Nanobody variants against a DUF3291 domain-containing protein

Our target was a DUF3291 domain-containing protein, taken as this sequence: MTASAHADHLAQLNVATLRHPLDDPRMAPFVEMLDPVNAAADAAPGFVWRLVEEGTADATGLRPAGENVIVNLTVWETREALWDFTYRSGHLEVMRRRREWFERHVEAHLVLWWIPAGHLPTVGEALERLADLRAHGPSPRAFTFTSSYTAVEAAQHLQAGPPVRPGQATRSARPTSATDAAAV

Both chains were numbered sequentially, without an antibody scheme, and this was the starting nanobody: QWQLVESGGGLVQAGGSLRLSCTASGRTLSNYAVGWYRQTAGNEREWVAVIVAFGGAYYADSVKGRFTISRDNAKNTVYLQMNSLKPEDTAVYYCARVGERSYEPLDMDYWGQGTPVTVSS

Predicted structure:
């Protein structure tokens, strides 16, 4: 049992720009890994939910972030649960080969944030968190594997509110850490 | 310009132990994922272990149970304790840290120069 309370869950969005259409033979190794990697996530301790396109087994047909961009949106009970899944050997194989299938991104392409337990994020919410991360860098509202925050730190940040006094009346942002998202 | 500097390598008999150290100058290792990799001649670098910012540690299957990665933030140092060493552990060992804008678990931006380890049979 981890020390994390189950009052908040961790949401994760990553986006990936395809080098080739999914039906291109060069993408076949990635496509063949989708079902096994998603099944491993479904069975992983602390997994809560993942986005699936209606009538399919995954989200790779959705294009809310651009024509050649696929999304992966998941919810986990704890940071440890997501990290443990991320470093599973099967998932690491996808990460090792990702440059065969996906473009290298020059800006943030993965974002983490805390949500109340029982809440499921929408794609719109997730994309707003990614935009926040891109505009402002890591913060308790939107963070990364390299620069991460606990649920307590995120809650304390929201309670602090915007600064009222010039300069020194209030609080500020926090550091985090990050790693690659799960499967595309 | 900052550096990662590995130390602690050397020659050891099979079954023996070594502790590698990775110390950073100029930038912190705290709050960043730091990993160990190894490389034999003519082969690609192989991931060995990683420690993440909140203290989780993860290992390649080939070293699980024998190697332990740890961190001492006061010394800005990450260690790899290598026990029950085998001849196939012979390699140059490299320390690596993720970048400030690295978003992927093993996307290491900064690398040390390496410390050689030889395990004799």
């Amino acid at each position: 049992m981890t020390a994390s309370a189950h009052a908040d869950h961790l949401a994760q969005l990553n986006v990936a720009t395809l080098r080739h259409p999914l039906d291109d033979p060069r993408m076949a190794p990635f496509v063949e890994m989708l079902d096994p990697v998603n099944a491993a996530a479904d069975a992983a301790p602390g997994f809560v939910w993942r986005l699936v396109e209606e009538g399919t087994a995954d989200a790779t047909g959705l294009r809310p972030a651009g024509e050649n961009v696929i999304v992966n949106l998941t919810v986990w009970e704890t940071r440890e649960a997501l990290w443990d899944f991320t470093y599973r050997s099967g998932h690491l194989e996808v990460m090792r080969r990702r440059r065969e299938w996906f473009e290298r991104h020059v800006e943030a392409h993965l974002v983490l944030w805390w949500i109340p337990a029982g809440h499921l994020p929408t794609v719109g919410e997730a994309l707003e968190r990614l935009a926040d991360l891109r505009a402002h860098g890591p913060s308790p509202r939107a963070f990364t594997f390299t620069s991460s925050y606990t649920a307590v730190e995120a809650a304390q940040h929201l309670q602090a509110g915007p600064p009222v006094r010039p300069g020194q009346a209030t609080r500020s942002a926090r550091p985090t850490s990050a790693t690659d998202a799960a499967a595309v | 310009q900052w550096q990662l500097v590995e130390s602690g390598g050397g020659l050891v008999q099979a079954g023996g132990s070594l502790r590698l150290s990775c110390t950073a100058s100029g930038r912190t290792l705290s709050n960043y994922a730091v990993g160990w990799y190894r490389q034999t001649a003519g082969n690609e670098r192989e991931w060995v272990a990683v420690i993440v910012a909140f203290g989780g540690a993860y290992y390649a299957d080939s070293v699980k149970g024998r190697f332990t990665i740890s961190r001492d933030n006061a010394k800005n140092t990450v260690y790899l304790q290598m026990n029950s060493l085998k001849p196939e552990d012979t390699a140059v060992y490299y320390c690596a840290r993720v970048g400030e804008r690295s978003y992927e678990p093993l996307d290491m931006d900064y690398w040390g120069q390496g410390t050689p380890v030889t395990v004799s049979s």

Every structure and every change in binding here came from computation on predicted interfaces, and none was measured.

We began with V98N, in the binder's CDR3, and in this variant the predicted interaction with the target was strengthened. Val98 had rested against the target's Thr146, and Asn98 did the same. A polar amide may have suited a threonine neighbour, but no new hydrogen bond appeared there. The binder also shifted, and its Tyr103 left the target's His109, so the contacts offered no simple explanation. This candidate became the baseline.

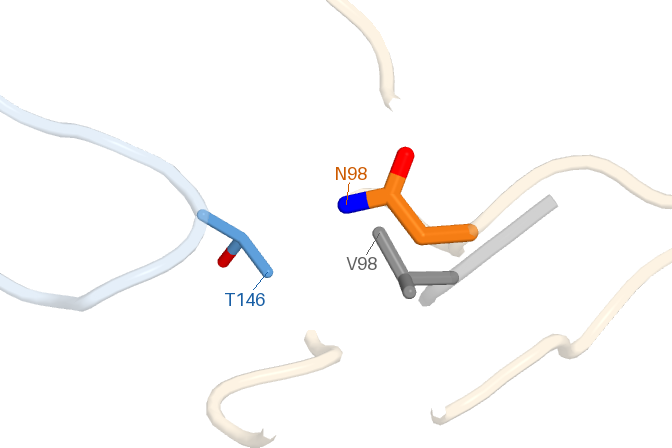
V98N beside the target's Thr146, with the old side chain in gray, the new one in orange and the target residue in blue. Throughout, dashed lines are the polar contacts of just the one model drawn; a bond that most other predictions lack is treated as absent in the text.

V50W, in CDR2, left the nanobody a far weaker binder by prediction. Val50 had sat against Tyr87, on a helix of the target, whereas with tryptophan the binder could not be placed with confidence. Most likely the large double ring did not fit a space that suited valine. The baseline stood.

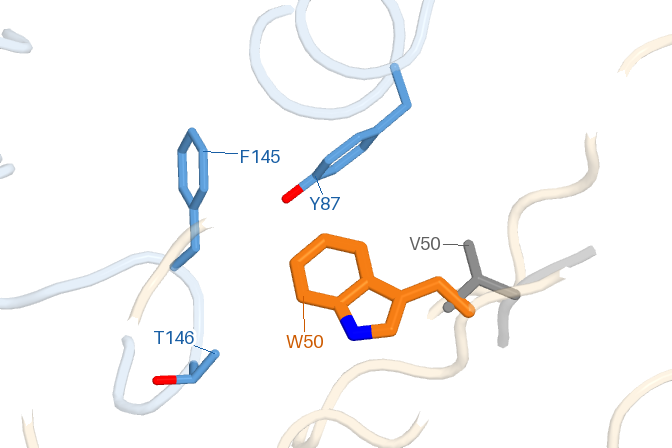
V50W with the target's Tyr87, Phe145 and Thr146.

At the same position, V50T was expected to render the binder less potent than the baseline at binding the target. Threonine still touched the target's Tyr87, in a shifted pose. It has nearly the shape of valine but trades a methyl for a hydroxyl, which suggested that this contact favored a nonpolar surface as well as a compact one. Valine stayed.

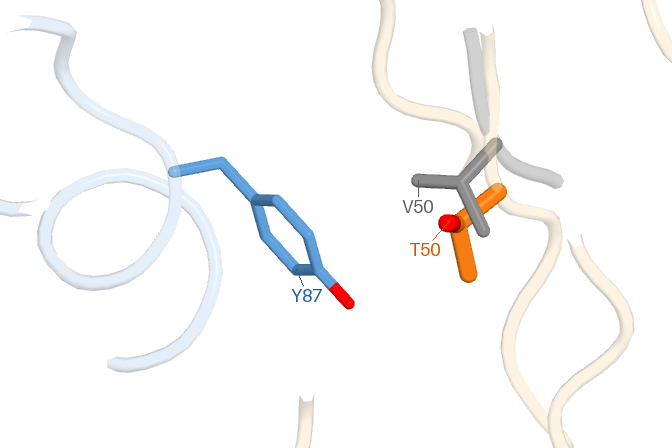
V50T next to the target's Tyr87.

The next candidate was R101Y/E104S, both in CDR3, and its modelled interaction was greatly weakened. In the baseline, the binder's Arg101 lay against the target's Arg171, while its Glu104 formed a salt bridge with the target's Arg98 and a hydrogen bond to the target's His109. The variant had no reliable pose. A short, neutral serine could not replace that salt bridge, a plausible cost, though the two changes were not separated. Neither was kept.

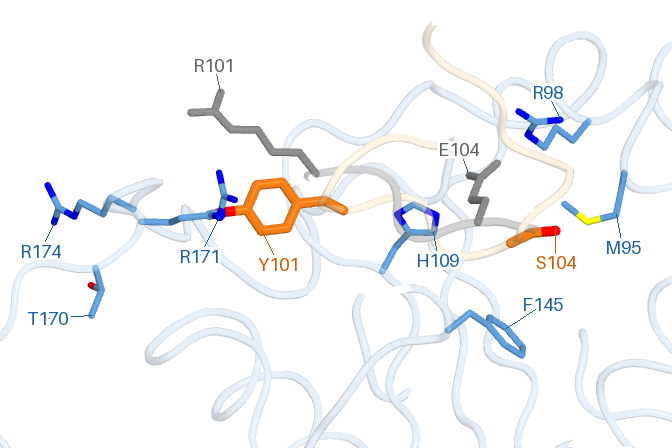
R101Y/E104S among target residues including Arg98, His109 and Arg171.

Y58H/E104A left the nanobody a much weaker predicted binder. Tyr58, in CDR2, had lain across the target's Trp83, Asp84 and Tyr87 and hydrogen-bonded to that aspartate. Histidine offered a smaller ring, and alanine removed the charge that Glu104 had presented to the target's Arg98. No dependable arrangement emerged, perhaps because both loops lost support at once, and the baseline was unchanged.

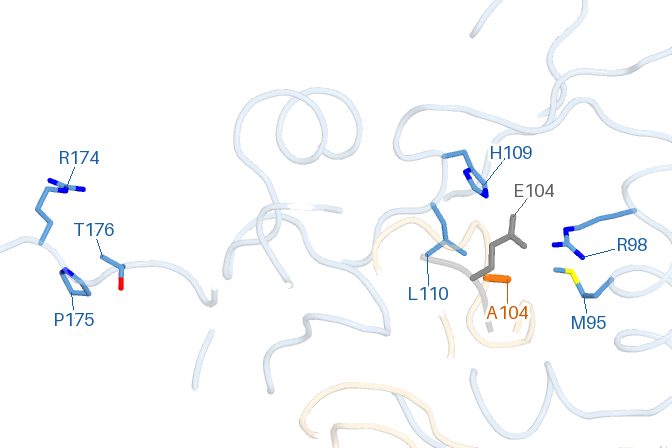
The E104A change, with target residues including Met95, Arg98 and His109.

Then came V50M/Y103S, computed to make the binder far less potent at binding. Methionine put a longer chain where Val50 had met the target's Tyr87. Serine removed the ring of Tyr103, in CDR3, which had touched the target's Thr144, Arg171 and Ser172 and hydrogen-bonded to the Arg171 backbone. The new complex was too uncertain to interpret, so crowding, the missing ring or both might have been responsible. The pair was dropped.

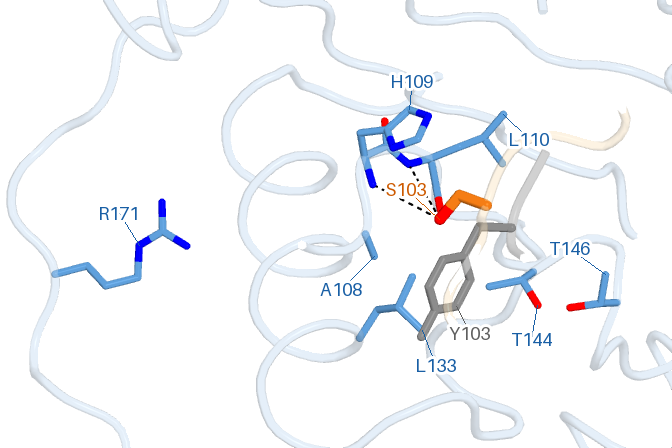
The Y103S change, with target residues including Ala108, His109, Thr144 and Arg171.

In the S102Q variant, the predicted interaction was weakened. Ser102, in CDR3, had used its backbone to hydrogen-bond to the target's Thr146, and glutamine merely leaned on that residue. As the pose shifted, the binder's Tyr103 left the target's Thr144 for Glu107 and His109. A side chain can influence where its own backbone lies, and the longer one here may have drawn the loop out of bonding position. Serine was retained.

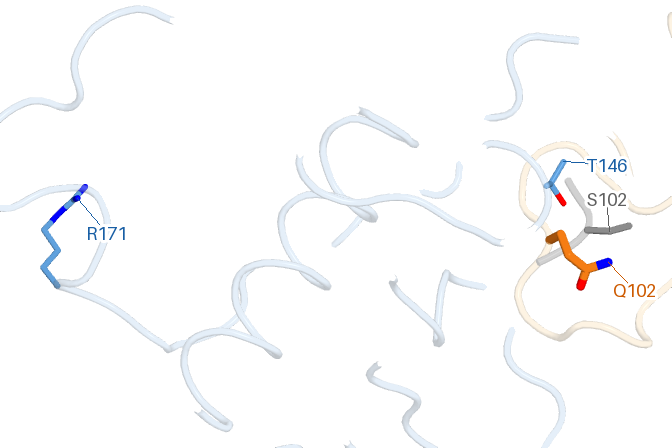
S102Q with the target's Thr146 and Arg171.

Y103H left the nanobody, in the model, about as good a binder as the baseline. The tyrosine's contacts with the target's Thr144, Arg171 and Ser172 disappeared, hydrogen bond included. In a shifted pose, histidine settled against the target's Ala108, and the binder's Glu104 picked up the target's Met95. Either the new contacts compensated or the old ones had contributed little. With no clear gain, the baseline kept tyrosine.

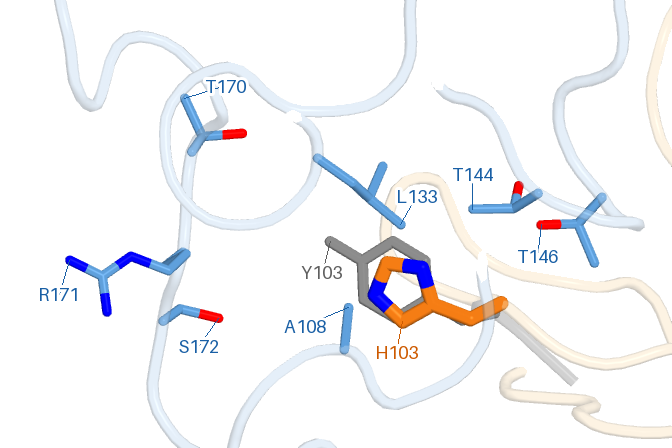
Y103H among target residues including Ala108, Thr144, Arg171 and Ser172.

Y58V/L106I was predicted to render the binder less potent at binding. Val58 still reached the target's Trp83, Asp84 and Tyr87, but had no hydroxyl to offer the aspartate. In CDR3, Leu106 had touched the target's Tyr87 and Leu92, while isoleucine touched Tyr87 and Met95. The lost hydrogen bond was a reasonable suspect, but with two changes and a different overall pose, the cause remained open. The candidate was set aside.

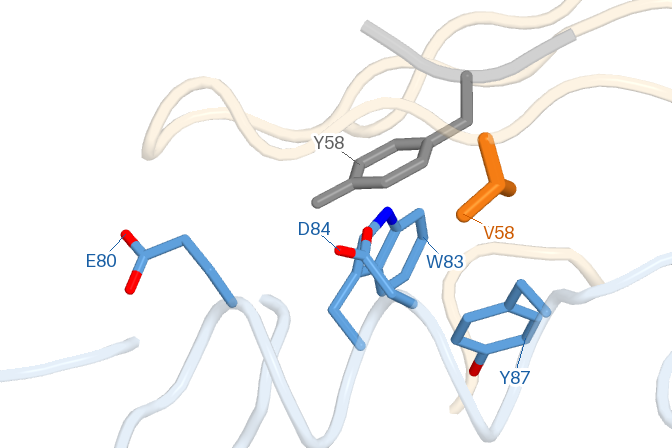
The Y58V change with the target's Glu80, Trp83, Asp84 and Tyr87.

With V50F, the computed interaction was greatly weakened. Valine's contact with the target's Tyr87 gave way to a complex with no trustworthy pose. Aromatic rings can stack well on tyrosine, but they need room, and phenylalanine, like tryptophan, apparently lacked it. Together with the threonine result, this pointed to a small hydrophobic site, and Val50 remained.

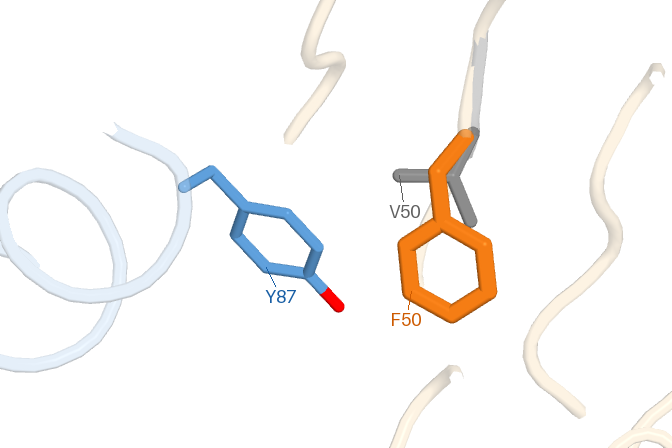
V50F laid onto the baseline's pose, beside the target's Tyr87.

N98Y/Y103L left the nanobody a far weaker binder in the prediction. It put a bulky ring where the binder's Asn98 had met the target's Thr146, and removed the ring and hydroxyl with which Tyr103 had engaged the target around Arg171. The binder's position could not be settled. Since histidine had been tolerated at 103, losing the hydroxyl alone seemed an unlikely explanation; bulk at 98 or the loss of a flat ring at 103 was more plausible. Neither change went forward.

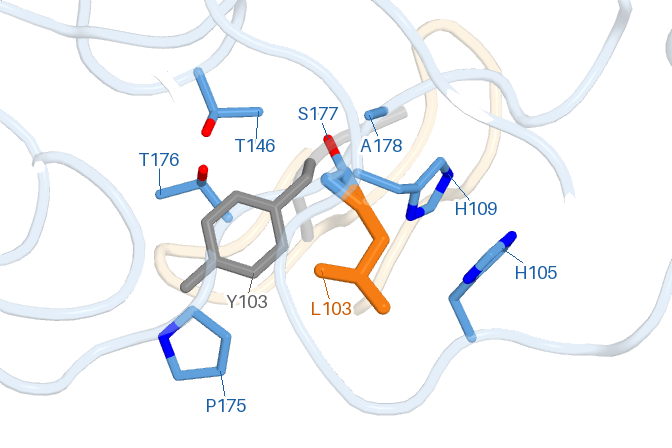
The Y103L change, with target residues including His105, His109 and Thr146.

S102L/D109M, both in CDR3, was expected to make the binder much less potent at binding. Ser102 had supplied the backbone hydrogen bond to the target's Thr146, and the binder's Asp109 had formed a salt bridge with the target's Arg174. Methionine could not preserve that charge pairing, and leucine may have disturbed the loop, but there was no credible pose in which to examine either effect. The baseline held.

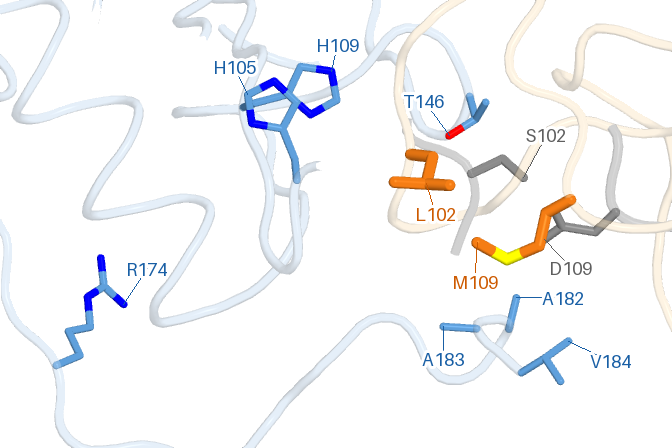
S102L/D109M among target residues including Thr146 and Arg174.

In the S102F/Y103N variant, the modelled interaction was weakened. The pose shifted, and Phe102 found the target's Glu107, Ala108 and Leu133 but lacked the backbone bond to Thr146. Asn103 gave up the tyrosine's contacts and only grazed the target's Phe145 and Thr146. The new ring's packing seemingly fell short of repaying those losses, and the pair was not adopted.

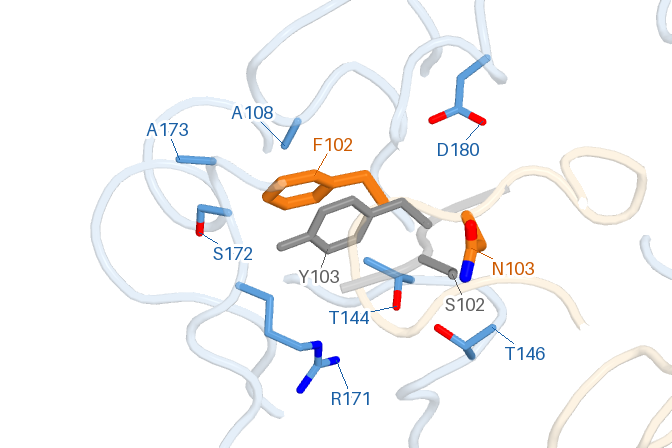
S102F/Y103N with target residues including Ala108, Thr144, Thr146 and Arg171.

N98E/E104S left the nanobody a weaker predicted binder. The binder's Glu98 kept the contact with the target's Thr146 and added a hydrogen bond to it. Ser104, however, lost the links to the target's Arg98 and His109 and just brushed Met95 and Leu110. Every candidate lacking Glu104 had fared worse, which argued for its importance, although it was never changed alone. The baseline stayed as it was.

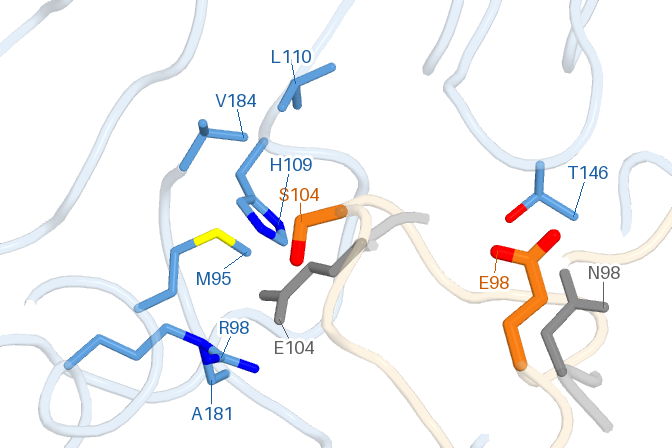
N98E/E104S with target residues including Met95, Arg98, His109 and Thr146.

A53H/R101T was predicted to render the binder more potent at binding the target. Ala53, in CDR2, had made no lasting contact. In a shifted pose, histidine reached the target's Trp83, Thr146 and Ser148, hydrogen-bonding to both the side chain and the backbone of that serine. Thr101 gave up the arginine's contact with the target's Arg171 and found no steady partner. A ring able to both pack and hydrogen-bond seemed the likelier source of the gain, but no candidate isolated it. Both changes entered the baseline.

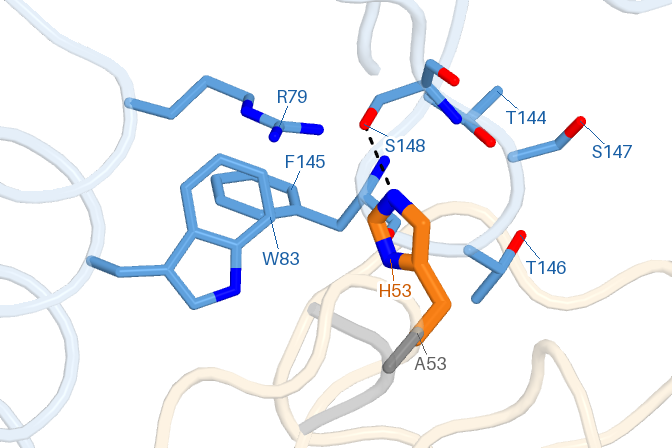
The A53H change, with target residues including Trp83, Thr146 and Ser148.

In the G56R variant, built on that baseline, the predicted interaction was strengthened. Gly56, in CDR2, had no side chain and no consistent contact. Arginine lay against the target's Glu80 and formed a salt bridge with Asp84, about a helical turn away, so a long, positive side chain appeared to suit this acidic patch. The pose shifted, and the binder's Tyr58 gained a hydrogen bond to the backbone of the same aspartate. The change was kept.

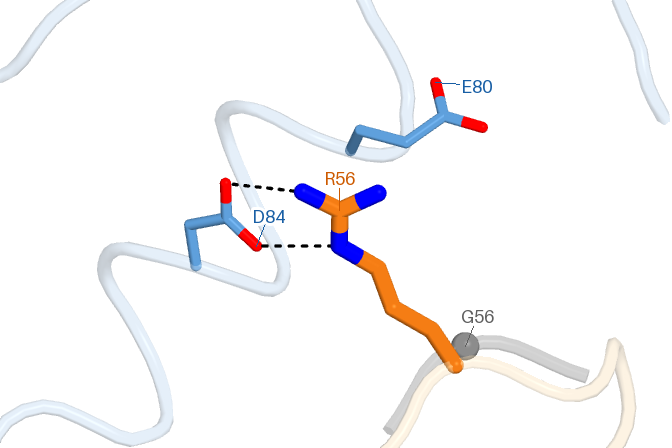
G56R with the target's Glu80 and Asp84.

That candidate, carrying A53H/G56R/V98N/R101T, was the best overall. Its interface was modelled with confidence, and it was predicted to bind far better than the starting nanobody. Its sequence was: QWQLVESGGGLVQAGGSLRLSCTASGRTLSNYAVGWYRQTAGNEREWVAVIVHFGRAYYADSVKGRFTISRDNAKNTVYLQMNSLKPEDTAVYYCARNGETSYEPLDMDYWGQGTPVTVSS

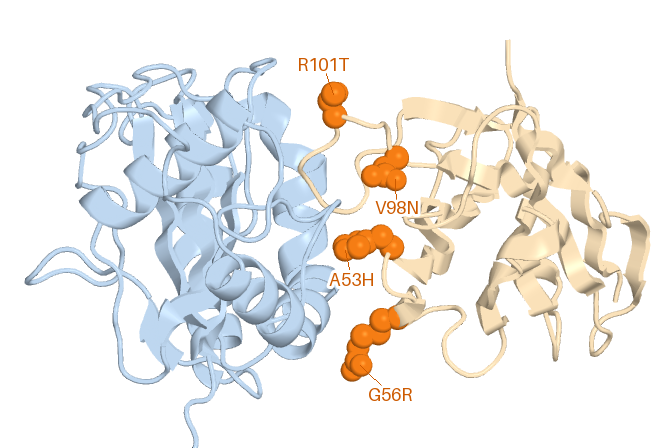
The whole final complex, with the target in pale blue, the binder in pale orange and the side chains of A53H/G56R/V98N/R101T as orange spheres.

So what did this target want from a binder? The predictions favored hydrophobic cover for its helical surface around Trp83, Tyr87 and Leu92, supplied by the binder's Trp47, Val50, Val52, Phe54, Tyr58, Pro105 and Leu106. Of these, only position 50 was varied alone, and it did best small and nonpolar. At 58, tyrosine offered both a ring and a hydrogen bond.

Around that core, the predictions favored complementary charges: arginine at binder position 56 for the target's Glu80 and Asp84, and glutamate at 104 for the target's Arg98 and His109. The framework's Glu44, never varied, also paired with the target's Arg96 in the final complex. Facing the target's loop from Thr144 to Ser148, the favored residues were polar, with histidine at binder position 53, asparagine at 98 and a small serine at 102, while 103 accepted tyrosine or histidine.

The predictions argued against an aromatic ring or a hydroxyl at binder position 50, and against larger residues at 102. Less firmly, because the changes came in pairs, they also argued against giving up Tyr58, the ring at 103 or the negative charge at 104.